Scientist: The target is the flagellar protein FliS from a Gammaproteobacteria bacterium: MNTNVAANAYRSVKRASIAEGSTPHSLISQLYIGAIDSIAVLINADTQNTQLRTHHINKSVAIINELQASLHRPDEDEIAGNLFSLYAYIVDQLQLERKNDNNADLQACLSILNSLQGAWSEITIAESSQ

The starting minibinder is: NKAKERIAKFLEEAGQKLQSLAYQYSLAREAGDEEKQEEALKEFNDVLKELKEQIEEVREEDKKSQ

Co-folded model of the target and the binder:
Amino acid sequence: MNTNVAANAYRSVKRASIAEGSTPHSLISQLYIGAIDSIAVLINADTQNTQLRTHHINKSVAIINELQASLHRPDEDEIAGNLFSLYAYIVDQLQLERKNDNNADLQACLSILNSLQGAWSEITIAESSQ
Amino acid sequence: NKAKERIAKFLEEAGQKLQSLAYQYSLAREAGDEEKQEEALKEFNDVLKELKEQIEEVREEDKKSQ
């Protein structure tokens, strides 16, 4: 019954609240990096290591959901709307991976996330300077 | 798989464009150049649209192979 209290806090919005001293820019960067790292572990995982794979699928899905929830006006802003769609694609790929579906393309997910993280680091540099 | 190789190459090229356009946007913002800001954002969005379209093509191919 008991999921670890620390694991629950790790996956929740409260973790972002607890880090109130962090800038919004750095929080989004950390989410991108966290998802990239988790998916990279998944790509390199032994396919027989079900426990490790399930853990990182769950972790990466949770992180992508948080990125999607953080979007500002995805129904009004065309860029935010396109980002919403890209995040939905990544979640779909992770669910295919959960099912051991050979059509899952986790390298595409990493490429998308690396591109977005890179662009994010360029767009808001002036705003993240305190 | 040739479909996966094609999308991988496209994603690499798109990623380079997105990063360059984000940098151009930031430069235009620092310069107060609203016209260049708008151009960079439009091009950025165009690349995002191409990404979304390519991803949708892959999803359709995956459905047929299931």
């Amino acid at each position: 019954m008991n999921t670890n209290v620390a694991a629950n806090a790790y996956r929740s919005v409260k973790r972002a609240s607890i880090a109130e001293g962090s800038t919004p820019h750095s929080l989004i960067s950390q989410l991108y990096i966290g998802a990239i790292d988790s998916i990279a572990v998944l790509i390199n995982a032994d396919t027989q290591n079900t426990q490790l794979r399930t853990h990182h699928i769950n972790k990466s899905v949770a992180i992508i959901n948080e990125l999607q929830a953080s979007l500002h006006r995805p129904d009004e802003d065309e860029i935010a709307g396109n980002l919403f769609s890209l995040y939905a694609y990544i979640v779909d790929q992770l669910q295919l991976e959960r099912k051991n579906d050979n059509n899952a393309d986790l390298q595409a997910c990493l490429s998308i996330l690396n591109s977005l993280q890179g662009a994010w680091s360029e767009i808001t540099i002036a705003e993240s300077s305190q | 798989n040739k479909a996966k190789e094609r999308i991988a190459k496209f994603l690499e090229e798109a990623g380079q464009k997105l990063q360059s356009l984000a940098y151009q946007y930031s430069l235009a913002r620092e310069a107060g150049d609203e016209e260049k800001q708008e151009e960079a954002l439009k091009e950025f969005n165009d690349v995002l649209k191409e990404l979304k379209e390519q991803i949708e093509e892959v999803r359709e191919e995956d459905k047929k192979s299931q």

Colleague: Every structure and change in binding we discuss is predicted, not measured.

Scientist: The first round makes the binder substitutions L48I and Q66N. L48, in helix 2, rests against target I79, N82 and L83, while the terminal Q66 grazes target D101 and N103. How do they affect the bound state?

Colleague: It is predicted to be greatly destabilised, with no reliable bound arrangement. Isoleucine branches near the backbone and may fit that patch poorly, though Q66N could share the blame.

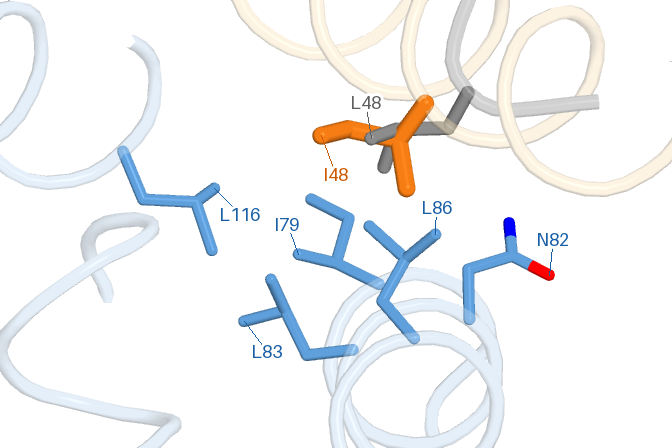
Binder L48I, with the old side chain gray, the new one orange, and target I79, N82, L83, L86 and L116 blue. Each close-up shows one of several predicted models, with close polar atoms joined by dashes; the text counts only contacts that most of the models share.

Scientist: Next come A22F and K52R. A22, in helix 1, touches target A119 and I123; K52, in helix 2, hydrogen-bonds to target N82 and lies against S85. Does this variant bind less or more avidly?

Colleague: Far less avidly, the prediction says, and it finds no convincing placement. Phenylalanine may be too bulky for alanine's space, but its effect isn't separated from the arginine's.

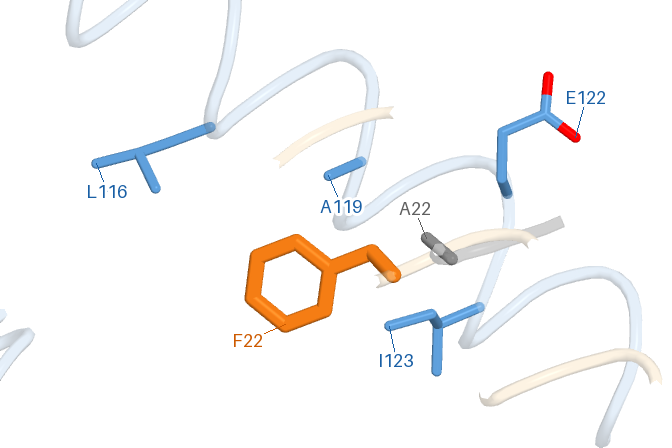
Binder A22F beside target L116, A119, E122 and I123.

Scientist: Is binding worse or better with A22I and L18F? L18, also in helix 1, only brushes target S115 and A119.

Colleague: Much worse in the prediction, again without a dependable structure. Both side chains grow, so crowding near target A119 is plausible. The starting sequence remains the working design.

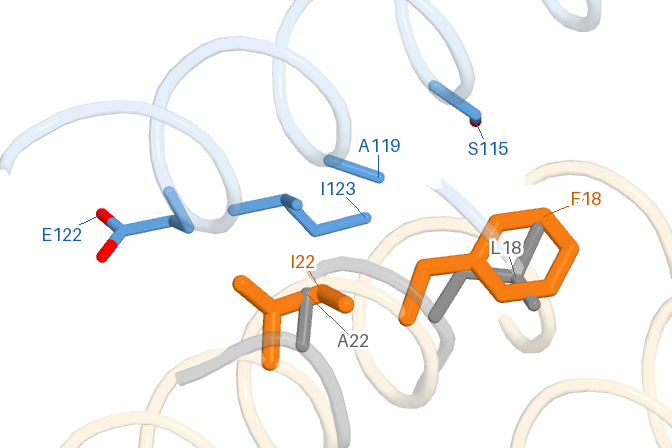
Binder A22I and L18F with target S115, A119, E122 and I123.

Scientist: Binder Y23, in helix 1, leans on target E122. If Y23R went in, would the complex be more or less stable?

Colleague: More stable, as modelled, so Y23R is kept. Arginine still meets E122, and its positive charge probably suits that carboxylate. Elsewhere, binder Y25 gains hydrogen bonds to the backbone of target T3 and V5, and binder L41 reaches V5, which may contribute.

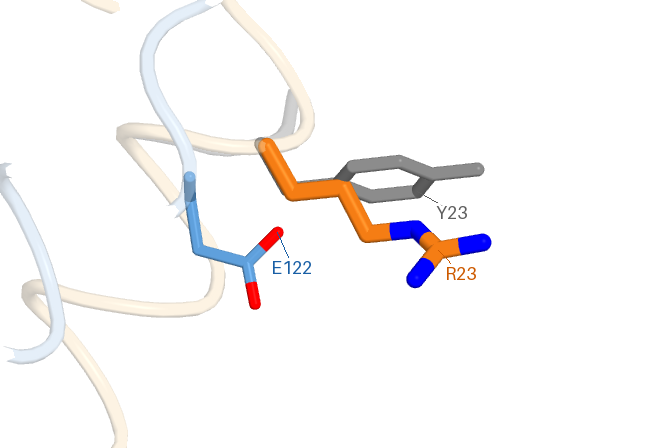
Binder Y23R next to target E122.

Scientist: Now K52V and D62G, both in helix 2. K52 has that hydrogen bond to target N82, and D62 touches target N103. Does the pair strengthen or weaken the complex?

Colleague: It is predicted to strengthen it, and both join the working design. Valine gives up the hydrogen bond but nestles against target N82, S85 and L86. Glycine hardly reaches N103, and binder Y25 loses its bond to target V5. Nonpolar contact with L86 may be the benefit, though this round can't assign credit.

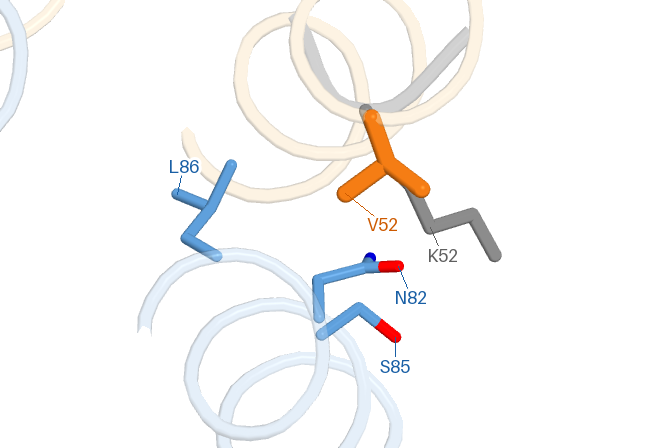
Binder K52V against target N82, S85 and L86.

Scientist: Binder E12, in helix 1, has no lasting target contact. Does E12D reduce binding?

Colleague: No, predicted binding roughly holds. Aspartate keeps the charge and likewise makes no steady contact, which probably explains it. E12 stays.

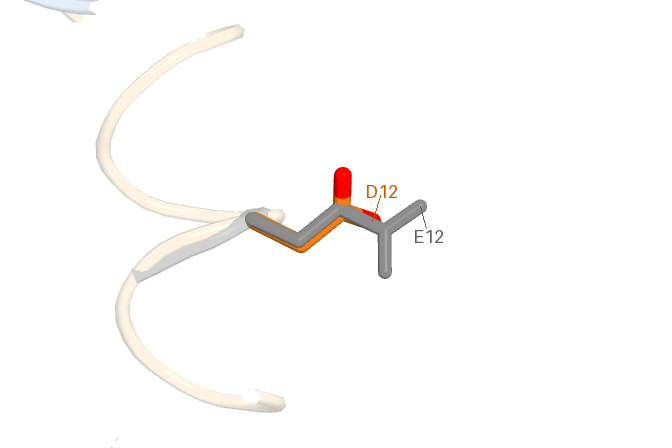
Binder E12D, with no target residue close enough to draw.

Scientist: R23Y and V52K restore two original residues. In the working design, R23 now forms a salt bridge with target E122, and V52 touches target N82, S85 and L86. How would you characterise the impact on the bound state?

Colleague: It is strongly destabilised in the prediction. Tyrosine touches E122 without the salt bridge, and lysine regains the N82 hydrogen bond but leaves L86. Binder K4 also loses a bond to the backbone of target N102. Since G62 is still present, it seems unable to sustain the earlier gains alone.

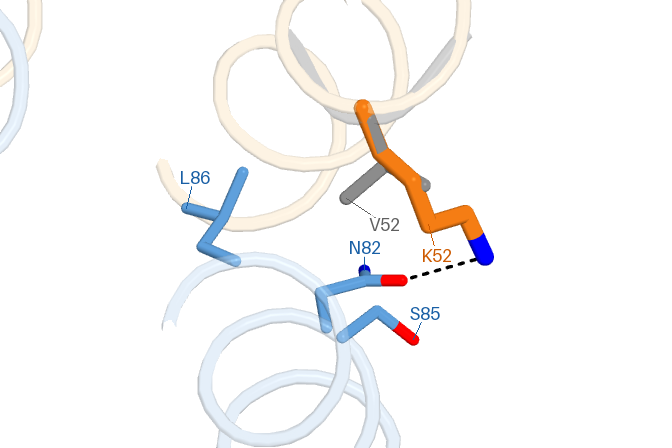
Binder V52K near target N82, S85 and L86.

Scientist: With V52Q alone at that same patch, does the variant bind less or more avidly than the working design?

Colleague: It is expected to bind far less avidly. Glutamine retains only target S85. Binder Q19 loses its hold on target E122, while binder A22 picks up target I123. This single substitution suggests that a compact nonpolar side chain suits position 52 better than a longer polar one.

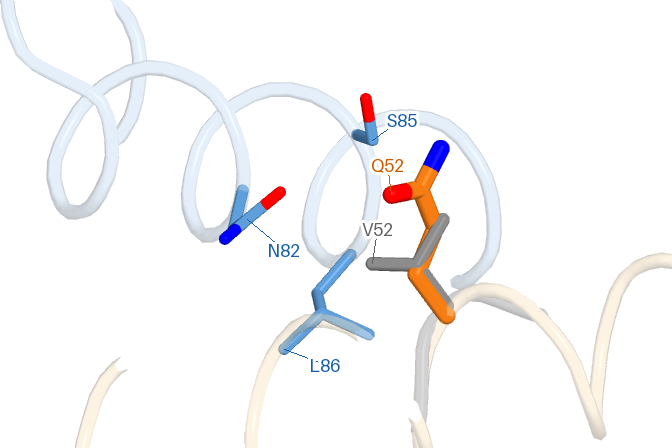
Binder V52Q with target N82, S85 and L86.

Scientist: Binder Q19, in helix 1, touches target G118 and hydrogen-bonds to E122. Binder I55, in helix 2, sits against target L86 and Y89. Is binding worse or better with Q19R and I55L?

Colleague: Better, by prediction, and both are carried forward. R19 lies along G118 and E122 without the hydrogen bond, while L55 keeps Y89 and trades L86 for target I112. Extra positive charge near E122 could help, as could leucine's different shape.

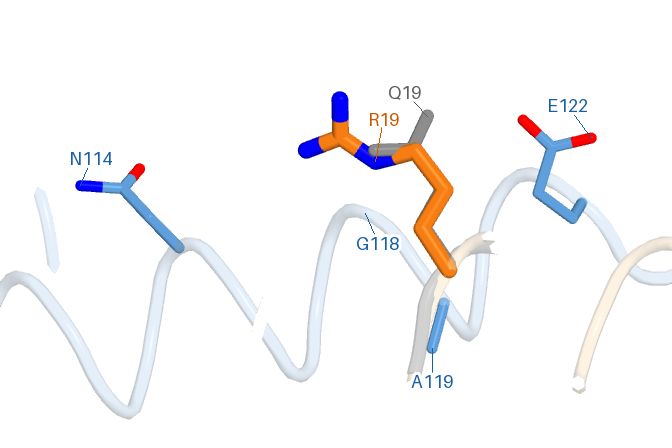
Binder Q19R alongside target N114, G118, A119 and E122.

Scientist: In binder helix 1, A8 has no steady partner, while R29 forms a salt bridge with target E127. With A8V and R29L, would the complex be more or less stable?

Colleague: Less stable, as computed. V8 finds no partner either, and L29 touches target N4 instead of E127. The lost salt bridge is the likelier cause, despite binder A22 gaining contact with target I123, although valine also tends to suit helices less well than alanine.

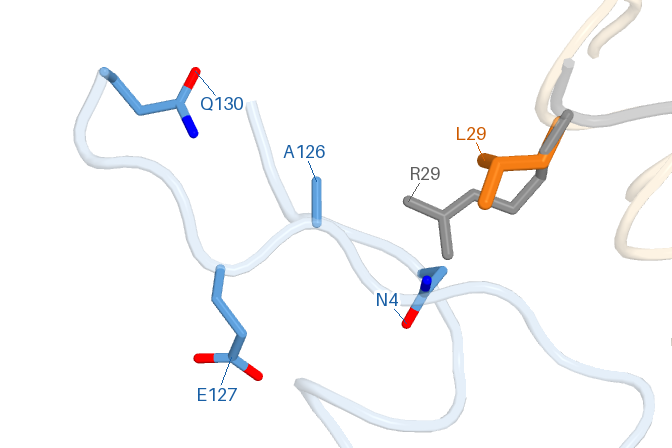
Binder R29L among target N4, A126, E127 and Q130.

Scientist: Binder R19 contacts target G118 and E122, and binder R59, in helix 2, pairs with the charge of target D92. Do R19Y and R59Y strengthen or weaken the complex?

Colleague: They weaken the modelled complex. Y19 keeps both contacts and even hydrogen-bonds to E122, but Y59 loses the salt bridge and only skims target Q93. Binder L41 also loses contact with target I79. Removing positive charge near the target's acids may be the cost, at either position or both.

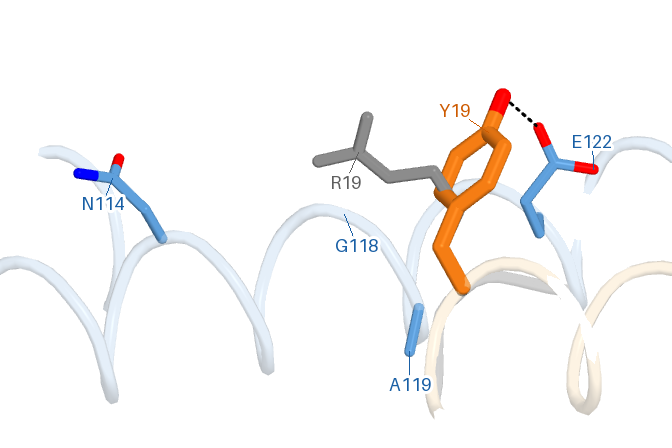
Binder R19Y near target N114, G118, A119 and E122.

Scientist: Does R59Q alone, replacing that partner of target D92, reduce binding?

Colleague: No, binding is predicted to stay about level, and the working design keeps R59. Glutamine settles against target Y89, and binder A22 gains target I123. Either the salt bridge adds little or these contacts make up for it.

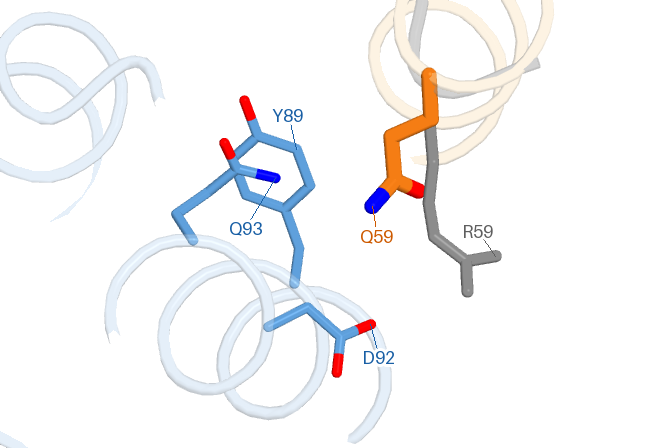
Binder R59Q with target Y89, D92 and Q93.

Scientist: Binder N45, in helix 2, hydrogen-bonds to target E78 and N82 and touches I79; binder V52 covers target N82, S85 and L86. What do N45F and V52S do to the bound state?

Colleague: They are predicted to destabilise it severely, leaving no trustworthy structure to inspect. Phenylalanine cannot make asparagine's hydrogen bonds, and serine lacks valine's nonpolar surface, so either could be responsible.

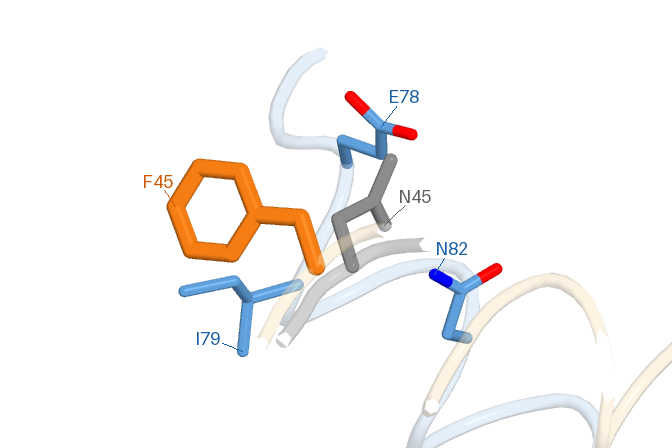
Binder N45F beside target E78, I79 and N82.

Scientist: Another round pairs S26E with V52K. S26, in helix 1, hydrogen-bonds to the backbone of target E122, and V52 sits as before. Is binding less or more avid?

Colleague: Less avid, in the prediction. Glutamate loses the backbone bond and touches target I123, as binder A22 now does. Lysine again bonds to target N82 and forfeits L86. That fits a preference for valine, though losing serine's hydroxyl may matter too.

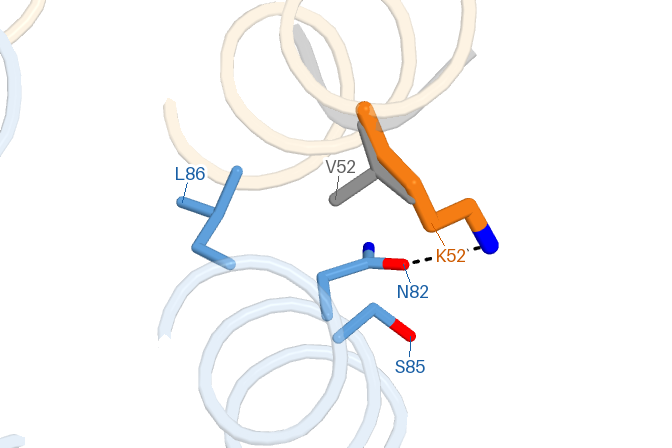
Binder V52K facing target N82, S85 and L86.

Scientist: In binder helix 1, K4 hydrogen-bonds to the backbone of target N102 and A104 and rests on D105, while G15 scarcely meets target S115. Is binding worse or better with K4N and G15R?

Colleague: Predicted binding is worse. R15 makes fuller contact with S115, but binder N4 loses the hydrogen bonds and only grazes D105. Asparagine is probably too short to reach that target loop, though the arginine's own effect is unknown.

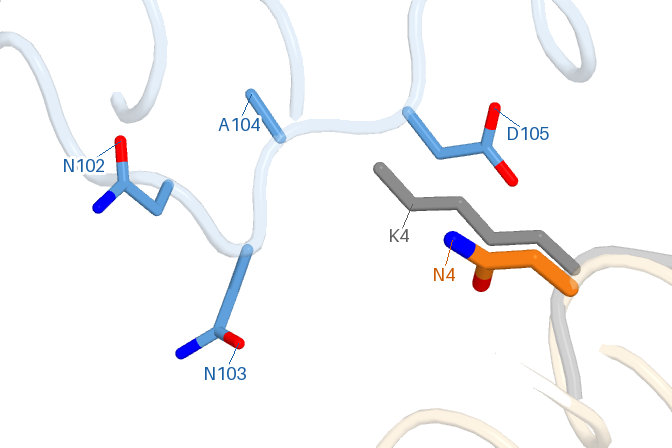
Binder K4N by target N102, N103, A104 and D105.

Scientist: In binder helix 2, L41 touches target I79, and L55 lies against target Y89 and I112. Do L41A and L55H strengthen or weaken the complex?

Colleague: They are expected to weaken it greatly. Alanine hardly reaches target V5 and I79, while histidine keeps leucine's neighbours but puts a polar ring among them. Binder K4 loses its backbone bonds, although binder A22 gains target I123 and binder R29 bonds to the backbone of target T124. Poorer hydrophobic contact at one or both substituted sites is a reasonable explanation.

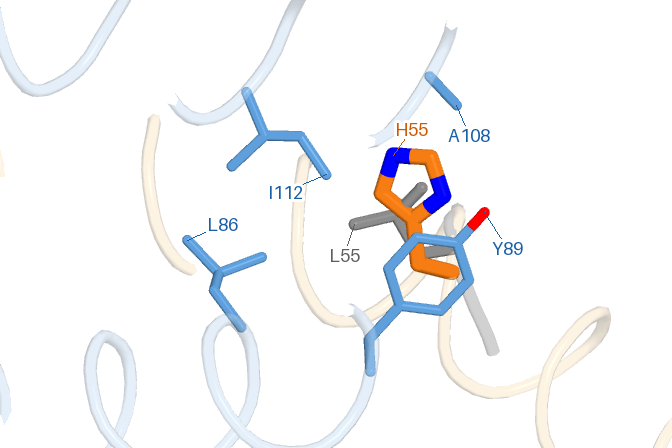
Binder L55H amid target L86, Y89, A108 and I112.

Scientist: Which design comes out best overall?

Colleague: The one carrying Q19R, Y23R, K52V, I55L and D62G. It is predicted to bind far better than the start, with a confidently modelled interface: NKAKERIAKFLEEAGQKLRSLARQYSLAREAGDEEKQEEALKEFNDVLKELVEQLEEVREEGKKSQ

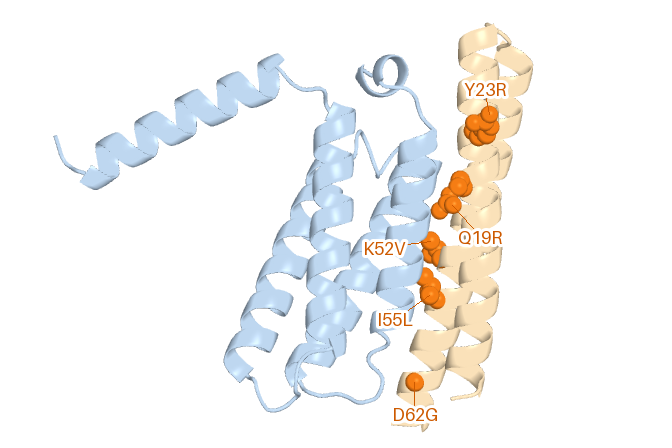
The whole final complex, with the target pale blue, the binder pale orange and side chains that differ from the start as orange spheres.

Scientist: So what does this target want from a binder?

Colleague: The predictions favor a largely nonpolar face on helix 2: binder L41 and L48 at target I79, a compact V52 at target L86, and L55 at target Y89 and I112. Binder L11, F44 and L51 add hydrophobic contacts, though no round tests them.

Around that face, they favor arginine at binder position 23, and possibly 19, near target E122, and at 29 near target E127. They also support keeping the hydrogen-bond donors K4, S26 and N45 on the binder. Binder position 12 tolerates aspartate, and 59 glutamine.

They argue against enlarging binder A22, putting isoleucine at 48, shrinking L41, or placing polar side chains at 52 or 55. The preferences at 23 and 52 are the firmest, because single substitutions support them; the others are inferred from pairs.